The site on this target, a SecDF P1 head subdomain domain-containing protein from Rhodoplanes, posed a problem of mixed chemistry. It consisted mostly of β-strands, with hydrophobic side chains scattered among polar ones and charges of both signs nearby. A binder covering such a surface has to displace water without leaving polar groups unpartnered.

Target sequence: MRLVVLLAAGTSAAVAEPIWLEVSQAIYGTDQRSGQAVVNFILTTAGREVFARFTAENVGRRIDIRVDGRTMLRPVVREAVNGGVGQIPVATVDEGRVLARRLGAEGARLEVEAAE

Starting minibinder, 66 residues: DKDEPHSVIVRFKSKEKADEVAKYLKENGFPPPIFSIKVTDGEVILLYIVKESQLEEFRKLVAEVQ

All structures and binding outcomes here were computed, and none was measured. Each round mutated the reference, meaning the best design up to that point. Target residues are always marked as such, and all others belong to the binder.

## Round 1: H6→Y and S7→M

In the binder's first strand, H6 lay against target Y28, G29 and T30. S7 touched target I27 and hydrogen-bonded to target N40 and the backbone of I27 and Y28, while its own backbone paired with target Y28 and T30. The double mutant was predicted to perform far worse than the reference and was discarded. It had no reliable placement on the target, and the loss could not be divided between the mutations.

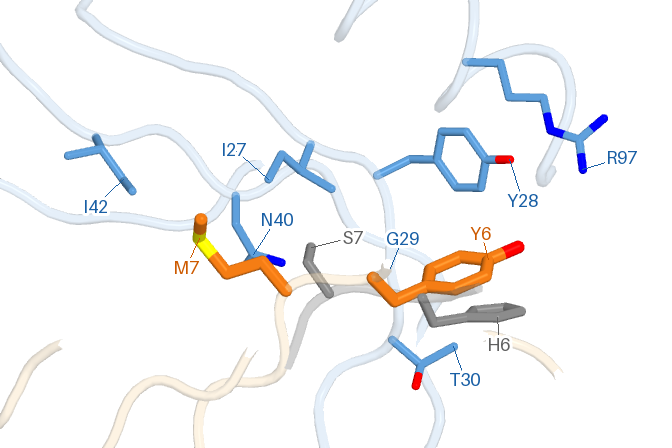
H6→Y and S7→M near target I27, Y28, T30 and N40, with old side chains gray, new ones orange and target residues blue. Dashes in these pictures mark polar contacts in a single prediction; only those that persist from model to model count as bonds in the text.

## Round 2: I9→L and D41→S

I9, in the first strand, rested on target N40 and V85, while loop residue D41 had no lasting contact. Predicted binding was roughly a tie, so the reference stayed. L9 touched target V85 and Q87, S41 grazed target E79, and V39 left target N82. Exchanging similar hydrophobic side chains seemed mainly to rearrange contacts.

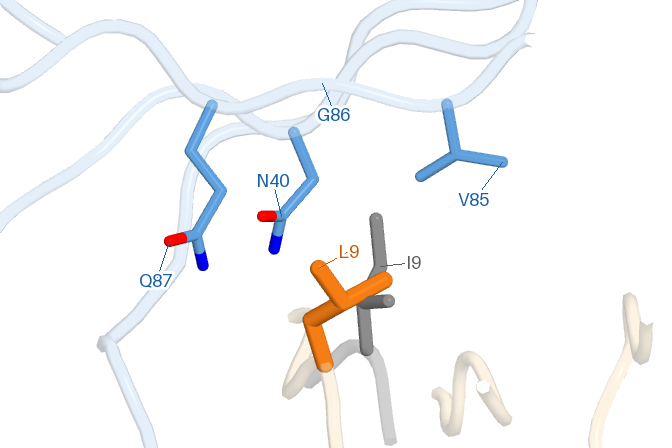
I9→L beside target N40, V85 and Q87.

## Round 3: S7→L

This mutation replaced only the serine that bonded to target I27, Y28 and N40. Incorporating it was predicted to reduce affinity sharply, and it was dropped. No dependable pose emerged. Leucine lacks a hydroxyl and needs more room, so it probably both removed hydrogen bonds and crowded the paired strands.

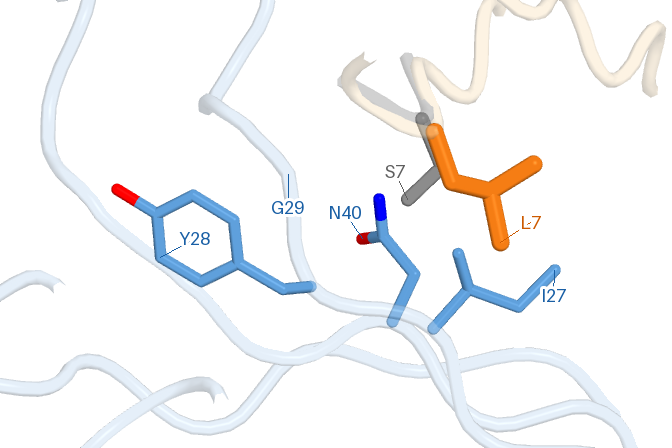
S7→L, overlaid on the earlier pose, near target I27, Y28 and N40.

## Round 4: E4→W and S7→V

Loop residue E4 formed a salt bridge with target R97, and S7 bonded to the target strand and N40. The variant was expected to bind far less strongly and was set aside. Its position on the target was uncertain. Even the modest-sized valine cannot replace serine's hydroxyl, although the tryptophan may also have contributed.

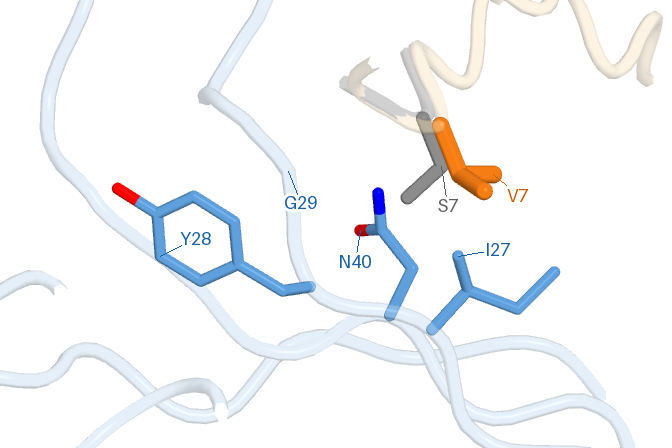
S7→V, overlaid on the earlier pose, near target I27, Y28 and N40.

## Round 5: R11→L and L47→A

R11, in the first strand, only brushed target V85, while L47, in the third, sat against target I42. The pair was computed to be highly unfavorable for binding and was not kept. No convincing complex resulted. Shortening L47 may have left a hydrophobic gap, but neither mutation was tested alone.

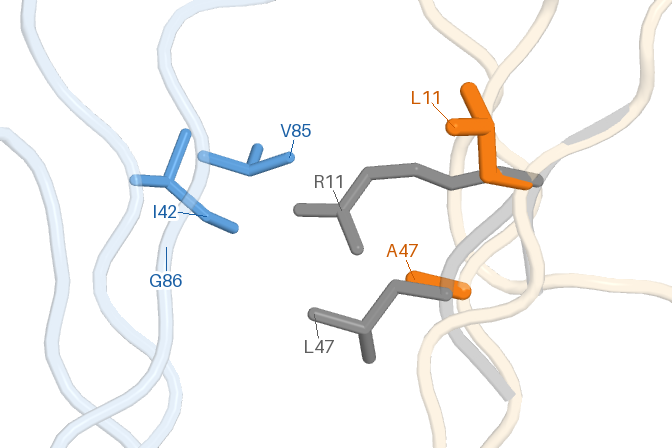
R11→L and L47→A, overlaid on the earlier pose, near target I42 and V85.

## Round 6: R59→Y

From the second helix, R59 touched target Q32 and hydrogen-bonded to the backbone of target Q32 and R33. Against the target, the tyrosine form performed worse in the prediction, leaving the reference unchanged. It did not settle into a trustworthy pose. Arginine's long reach and multiple donors probably suited that loop better than a rigid ring did.

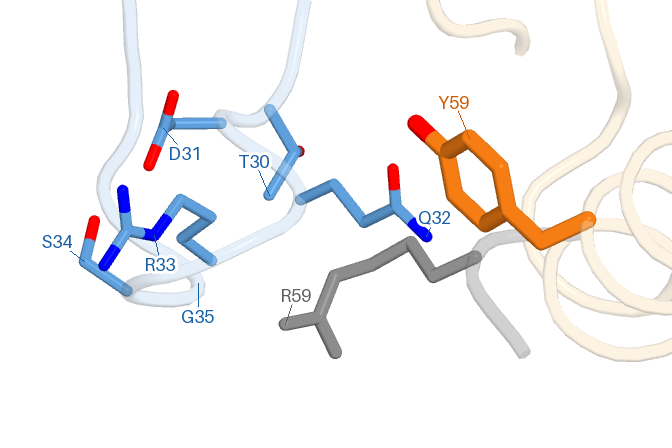
R59→Y beside target D31, Q32 and R33.

## Round 7: I9→M and V39→R

I9 contacted target N40 and V85, and V39, in the second strand, contacted target N82. The predicted advantage went to the variant, which became the reference.

The pose shifted. M9 touched target Q87 and paired its backbone with target T30 and Q32, while R39 formed a salt bridge with target E79. H6 traded packing for hydrogen bonds at target T30, and the P5 backbone bonded to target R97. I37 left target R48, and the S7 backbone lost its bond to target N40. Longer strand pairing and the new charge pair could each explain the gain.

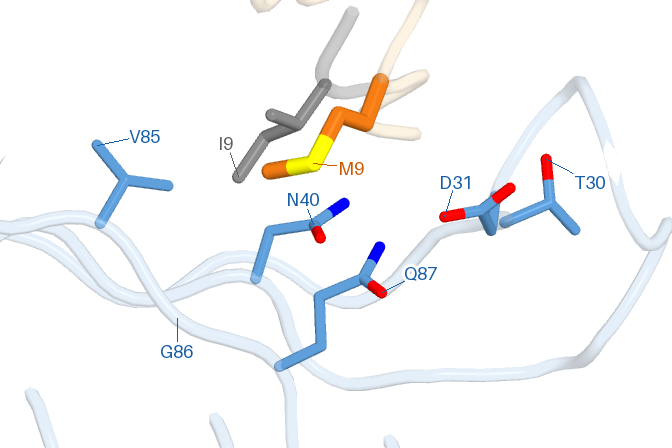
I9→M near target T30, N40, V85 and Q87.

## Round 8: V8→R

V8, in the first strand, leaned on target Q32. Arginine here was predicted to cut affinity steeply and was not adopted. R8 hydrogen-bonded to target T30 and Q32, and T40 to target E79, but M9 lost its backbone pairing and P5 its bond to target R97. The new side-chain bonds apparently came at the expense of more valuable backbone ones.

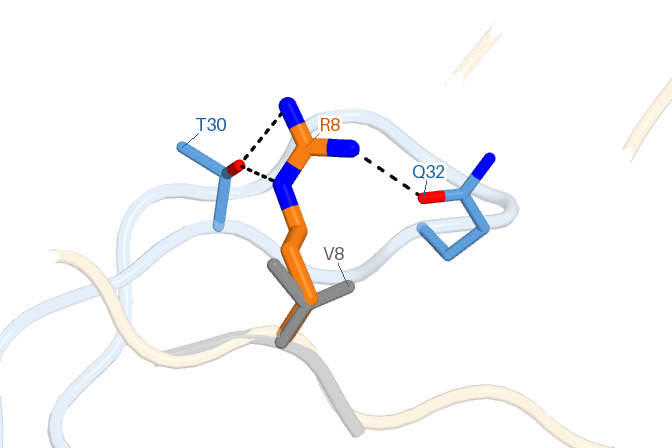
V8→R beside target T30 and Q32.

## Round 9: I37→V

I37, in the second strand, now lay over target G83. The valine variant was expected to bind less strongly, so isoleucine stayed. V37 still touched target G83, and M9 gained contact with target N40. The contacts did not explain the decline.

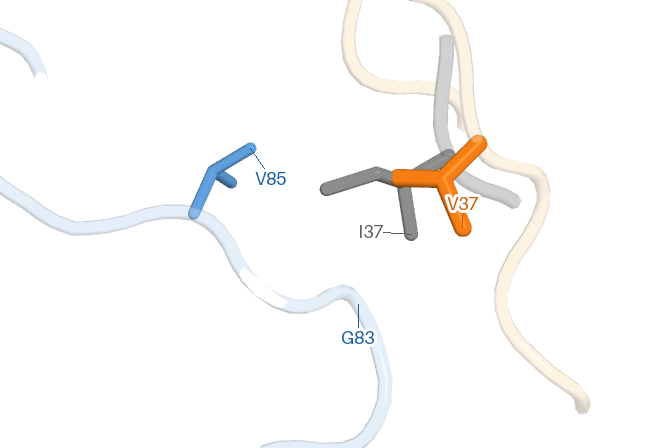
I37→V beside target G83 and V85.

## Round 10: P5→T and M9→V

P5, in the first strand, bonded through its backbone to target R97. M9 touched target Q87 and paired with target T30 and Q32. The combination was modelled as very unfavorable for binding and was rejected. T5 only skimmed target I27 and R97, and V9 kept the pairing without reaching target Q87. V10 also left target Q32, though T40 bonded to target E79. Losing proline's rigidity or methionine's reach could have been responsible.

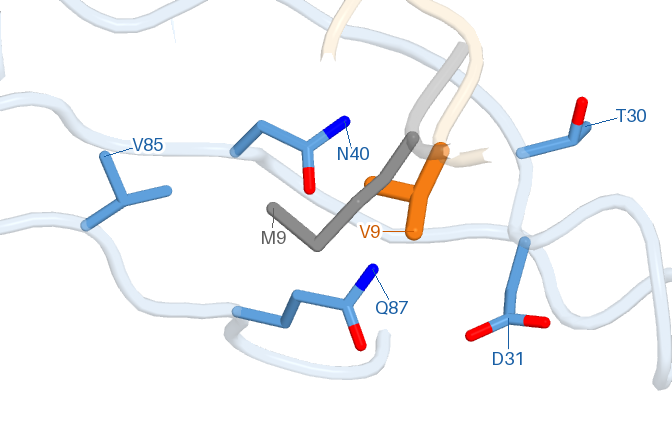
M9→V near target T30, V85 and Q87.

## Round 11: S7→Y

S7 still bonded to target N40 and the backbone of target I27 and Y28. The tyrosine form was predicted to perform far worse than the reference and was abandoned. No credible arrangement was found. Tyrosine has a hydroxyl, but at the far end of a large ring, which suggested that size and placement mattered here.

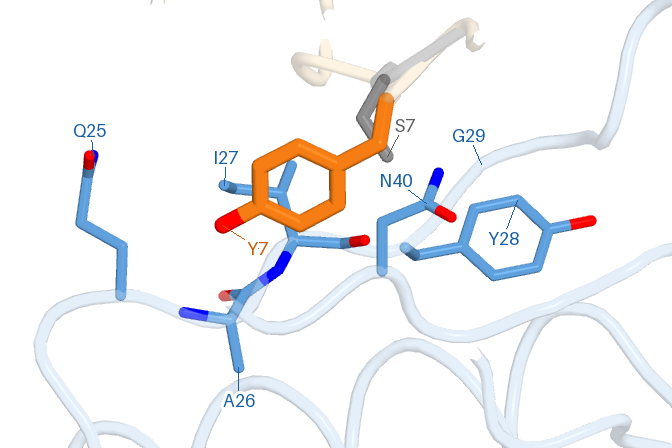
S7→Y, overlaid on the earlier pose, near target Q25, I27, Y28 and N40.

## Round 12: M9→K and E52→P

M9 paired with target T30 and Q32 and touched Q87, while E52, in the second helix, formed a salt bridge with target R97. In predicted binding, the reference held a large advantage and remained. K9 still touched target Q87 but lost the pairing, and P52 made no persistent contact. H6 and P5 lost their bonds to the target, although E4 and R59 gained bonds to target Y28 and Q32, respectively. Proline may have disturbed the helix, or lysine the strand alignment.

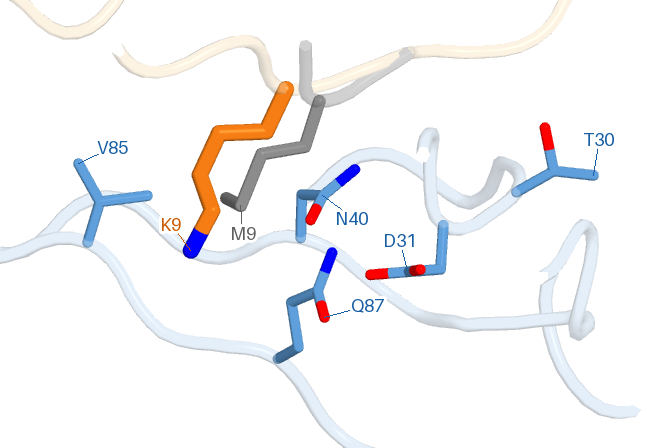
M9→K near target T30, D31 and Q87.

## Round 13: F35→A

F35, in the second strand, covered target I42, G83 and V85. Alanine was predicted to boost affinity, and this variant became the reference. A35 made only glancing contact with target V85, and I37 left target G83, but loop residue T40 gained hydrogen bonds to target E79. Although burying an aromatic ring often helps, this one may have kept the binder from seating well elsewhere.

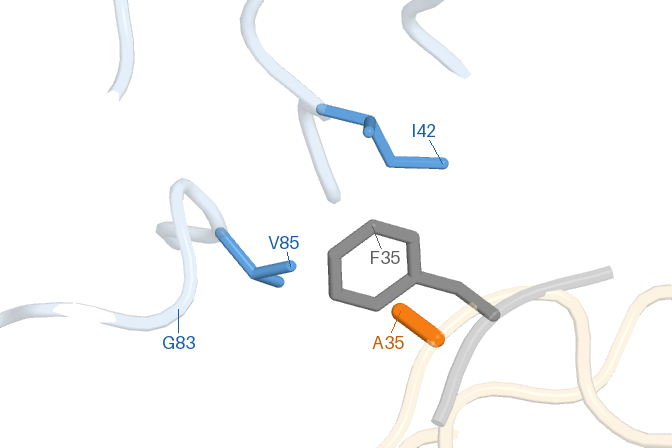
F35→A beside target I42, G83 and V85.

## Round 14: S7→Y and M9→N

S7 was bonded to the target strand and N40, and M9 continued the pairing at target T30 and Q32. This variant was expected to bind much less strongly and went no further. Its placement was unresolved. S7→Y alone had behaved similarly, so the round said little about asparagine.

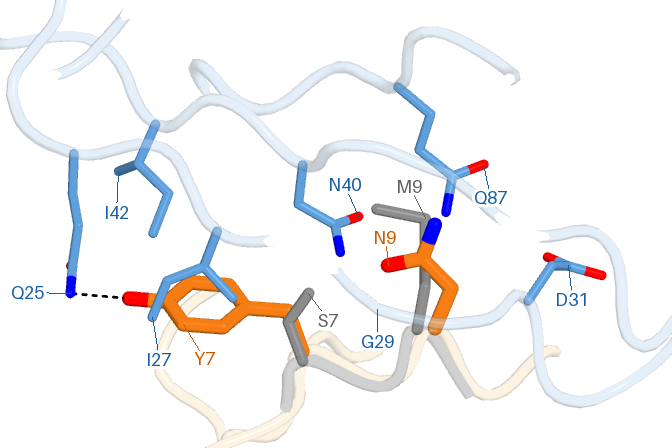
S7→Y and M9→N near target I27, D31, N40 and Q87.

## Round 15: S7→M

This time methionine was introduced alone, replacing the serine nestled against target I27 and N40. It was computed to be strongly unfavorable for binding, and serine stayed. Again there was no well-defined complex. Flexibility apparently could not compensate for extra bulk and a missing hydroxyl.

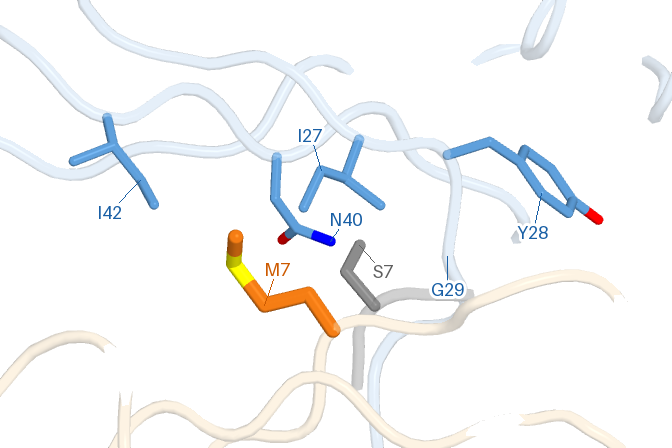
S7→M near target I27, Y28, N40 and I42.

## Round 16: H6→G

H6 lay along target Y28 and G29 and hydrogen-bonded to target T30. The glycine form performed far worse in the prediction and was not retained. G6 scarcely reached target I27 and Y28. E4 and S7 lost packing against target R97 and N40, respectively, and M9 lost its pairing with target T30. Removing the ring and freeing the backbone probably loosened the whole strand.

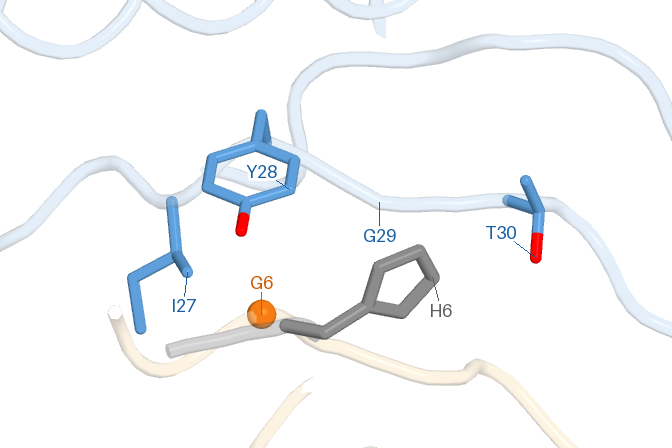
H6→G beside target I27, Y28, G29 and T30.

## Round 17: V8→Q and M9→D

V8 now only grazed target T30, Q32 and N40, while M9 paired with target T30 and Q32 and touched Q87. Predicted binding favored the variant, which became the reference.

Q8 hydrogen-bonded to the backbone of target T30. D9 lay against target D31 and Q32 and bonded to the backbone of Q32, and the R11 backbone also bonded to target Q32. These polar contacts may have outweighed the repulsion between D9 and target D31, though neither mutation could be credited separately.

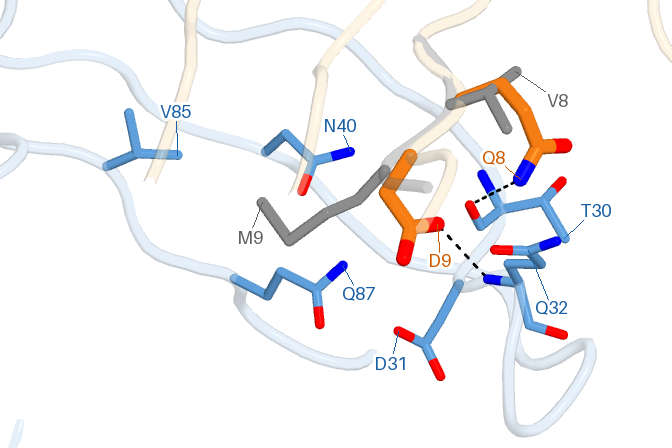
V8→Q and M9→D near target T30, D31 and Q32.

## Round 18: Q8→E and E52→Q

Q8 bonded to the backbone of target T30, and E52 formed its salt bridge with target R97. Incorporating both mutations was predicted to lower affinity greatly, so neither was kept. Both contacts faded to light touches. E4 lost packing against target R97, and D9 against target Q32, though D9 gained a bond to target Q87. Glutamate lacks glutamine's donor group, and it may also have concentrated too much negative charge near D9 and target D31.

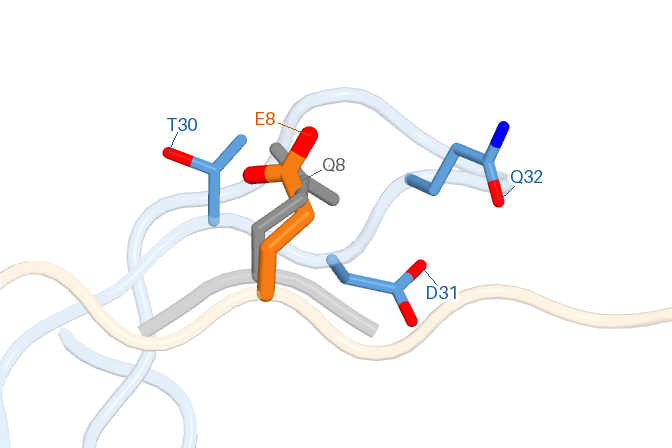
Q8→E beside target T30, D31 and Q32.

## Round 19: E4→L and E52→G

E4 and E52 both formed salt bridges with target R97. The variant was expected to bind about as strongly, and the reference stood. L4 rested on target R97, G52 had no regular contact, and P5 left target I27 while its backbone bonded to target R97. The salt bridges thus seemed replaceable, which cast more suspicion on Q8→E in the preceding round.

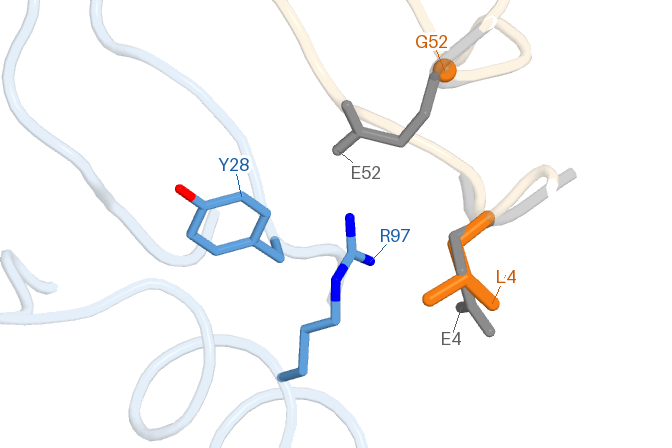
E4→L and E52→G near target Y28 and R97.

## What the target wants from a binder

The best design came from round 17 and differed from the start by V8→Q, I9→D, F35→A and V39→R. It was predicted to bind far better than the starting design, with a confidently modelled interface.

Final sequence: DKDEPHSQDVRFKSKEKADEVAKYLKENGFPPPIASIKRTDGEVILLYIVKESQLEEFRKLVAEVQ

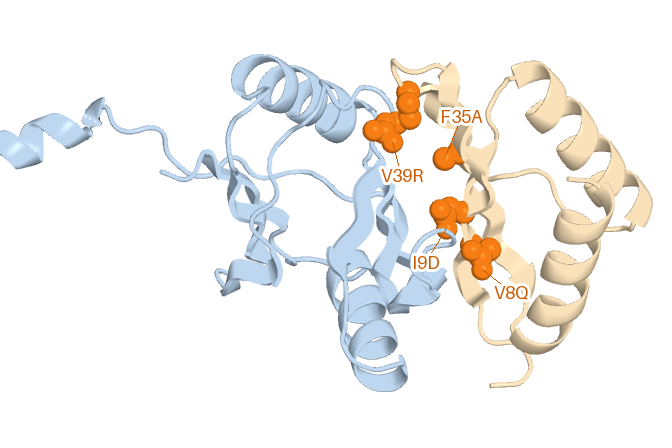
The final complex, with the target pale blue, the binder pale orange and the side chains that differ from the start as orange spheres.

The predictions favored a binder whose first strand ran closely along target I27 to Q32. Position 7 called for small, hydrogen-bonding serine, since every larger replacement fared badly, and position 6 preferred histidine to glycine. Glutamine at 8 and aspartate at 9 worked as a pair, with R11 forming a salt bridge to target D31 in the final model.

Around that strand, the favored design placed R39 and T40 at target E79, and R59 at target T30. Aliphatic side chains covered the hydrophobic spots, with I34 and L47 on target I42, I37 on target V85, and I49 on target I27. Position 35 did better with alanine than phenylalanine, while the acids facing target R97 appeared negotiable.

The predictions argued against bulk at 7, arginine at 8, shortening I37, tyrosine at 59 and, less certainly, glutamate at 8. Above all, they discouraged side chains that disrupted the close fit along the target's strand, even when those side chains made new contacts of their own.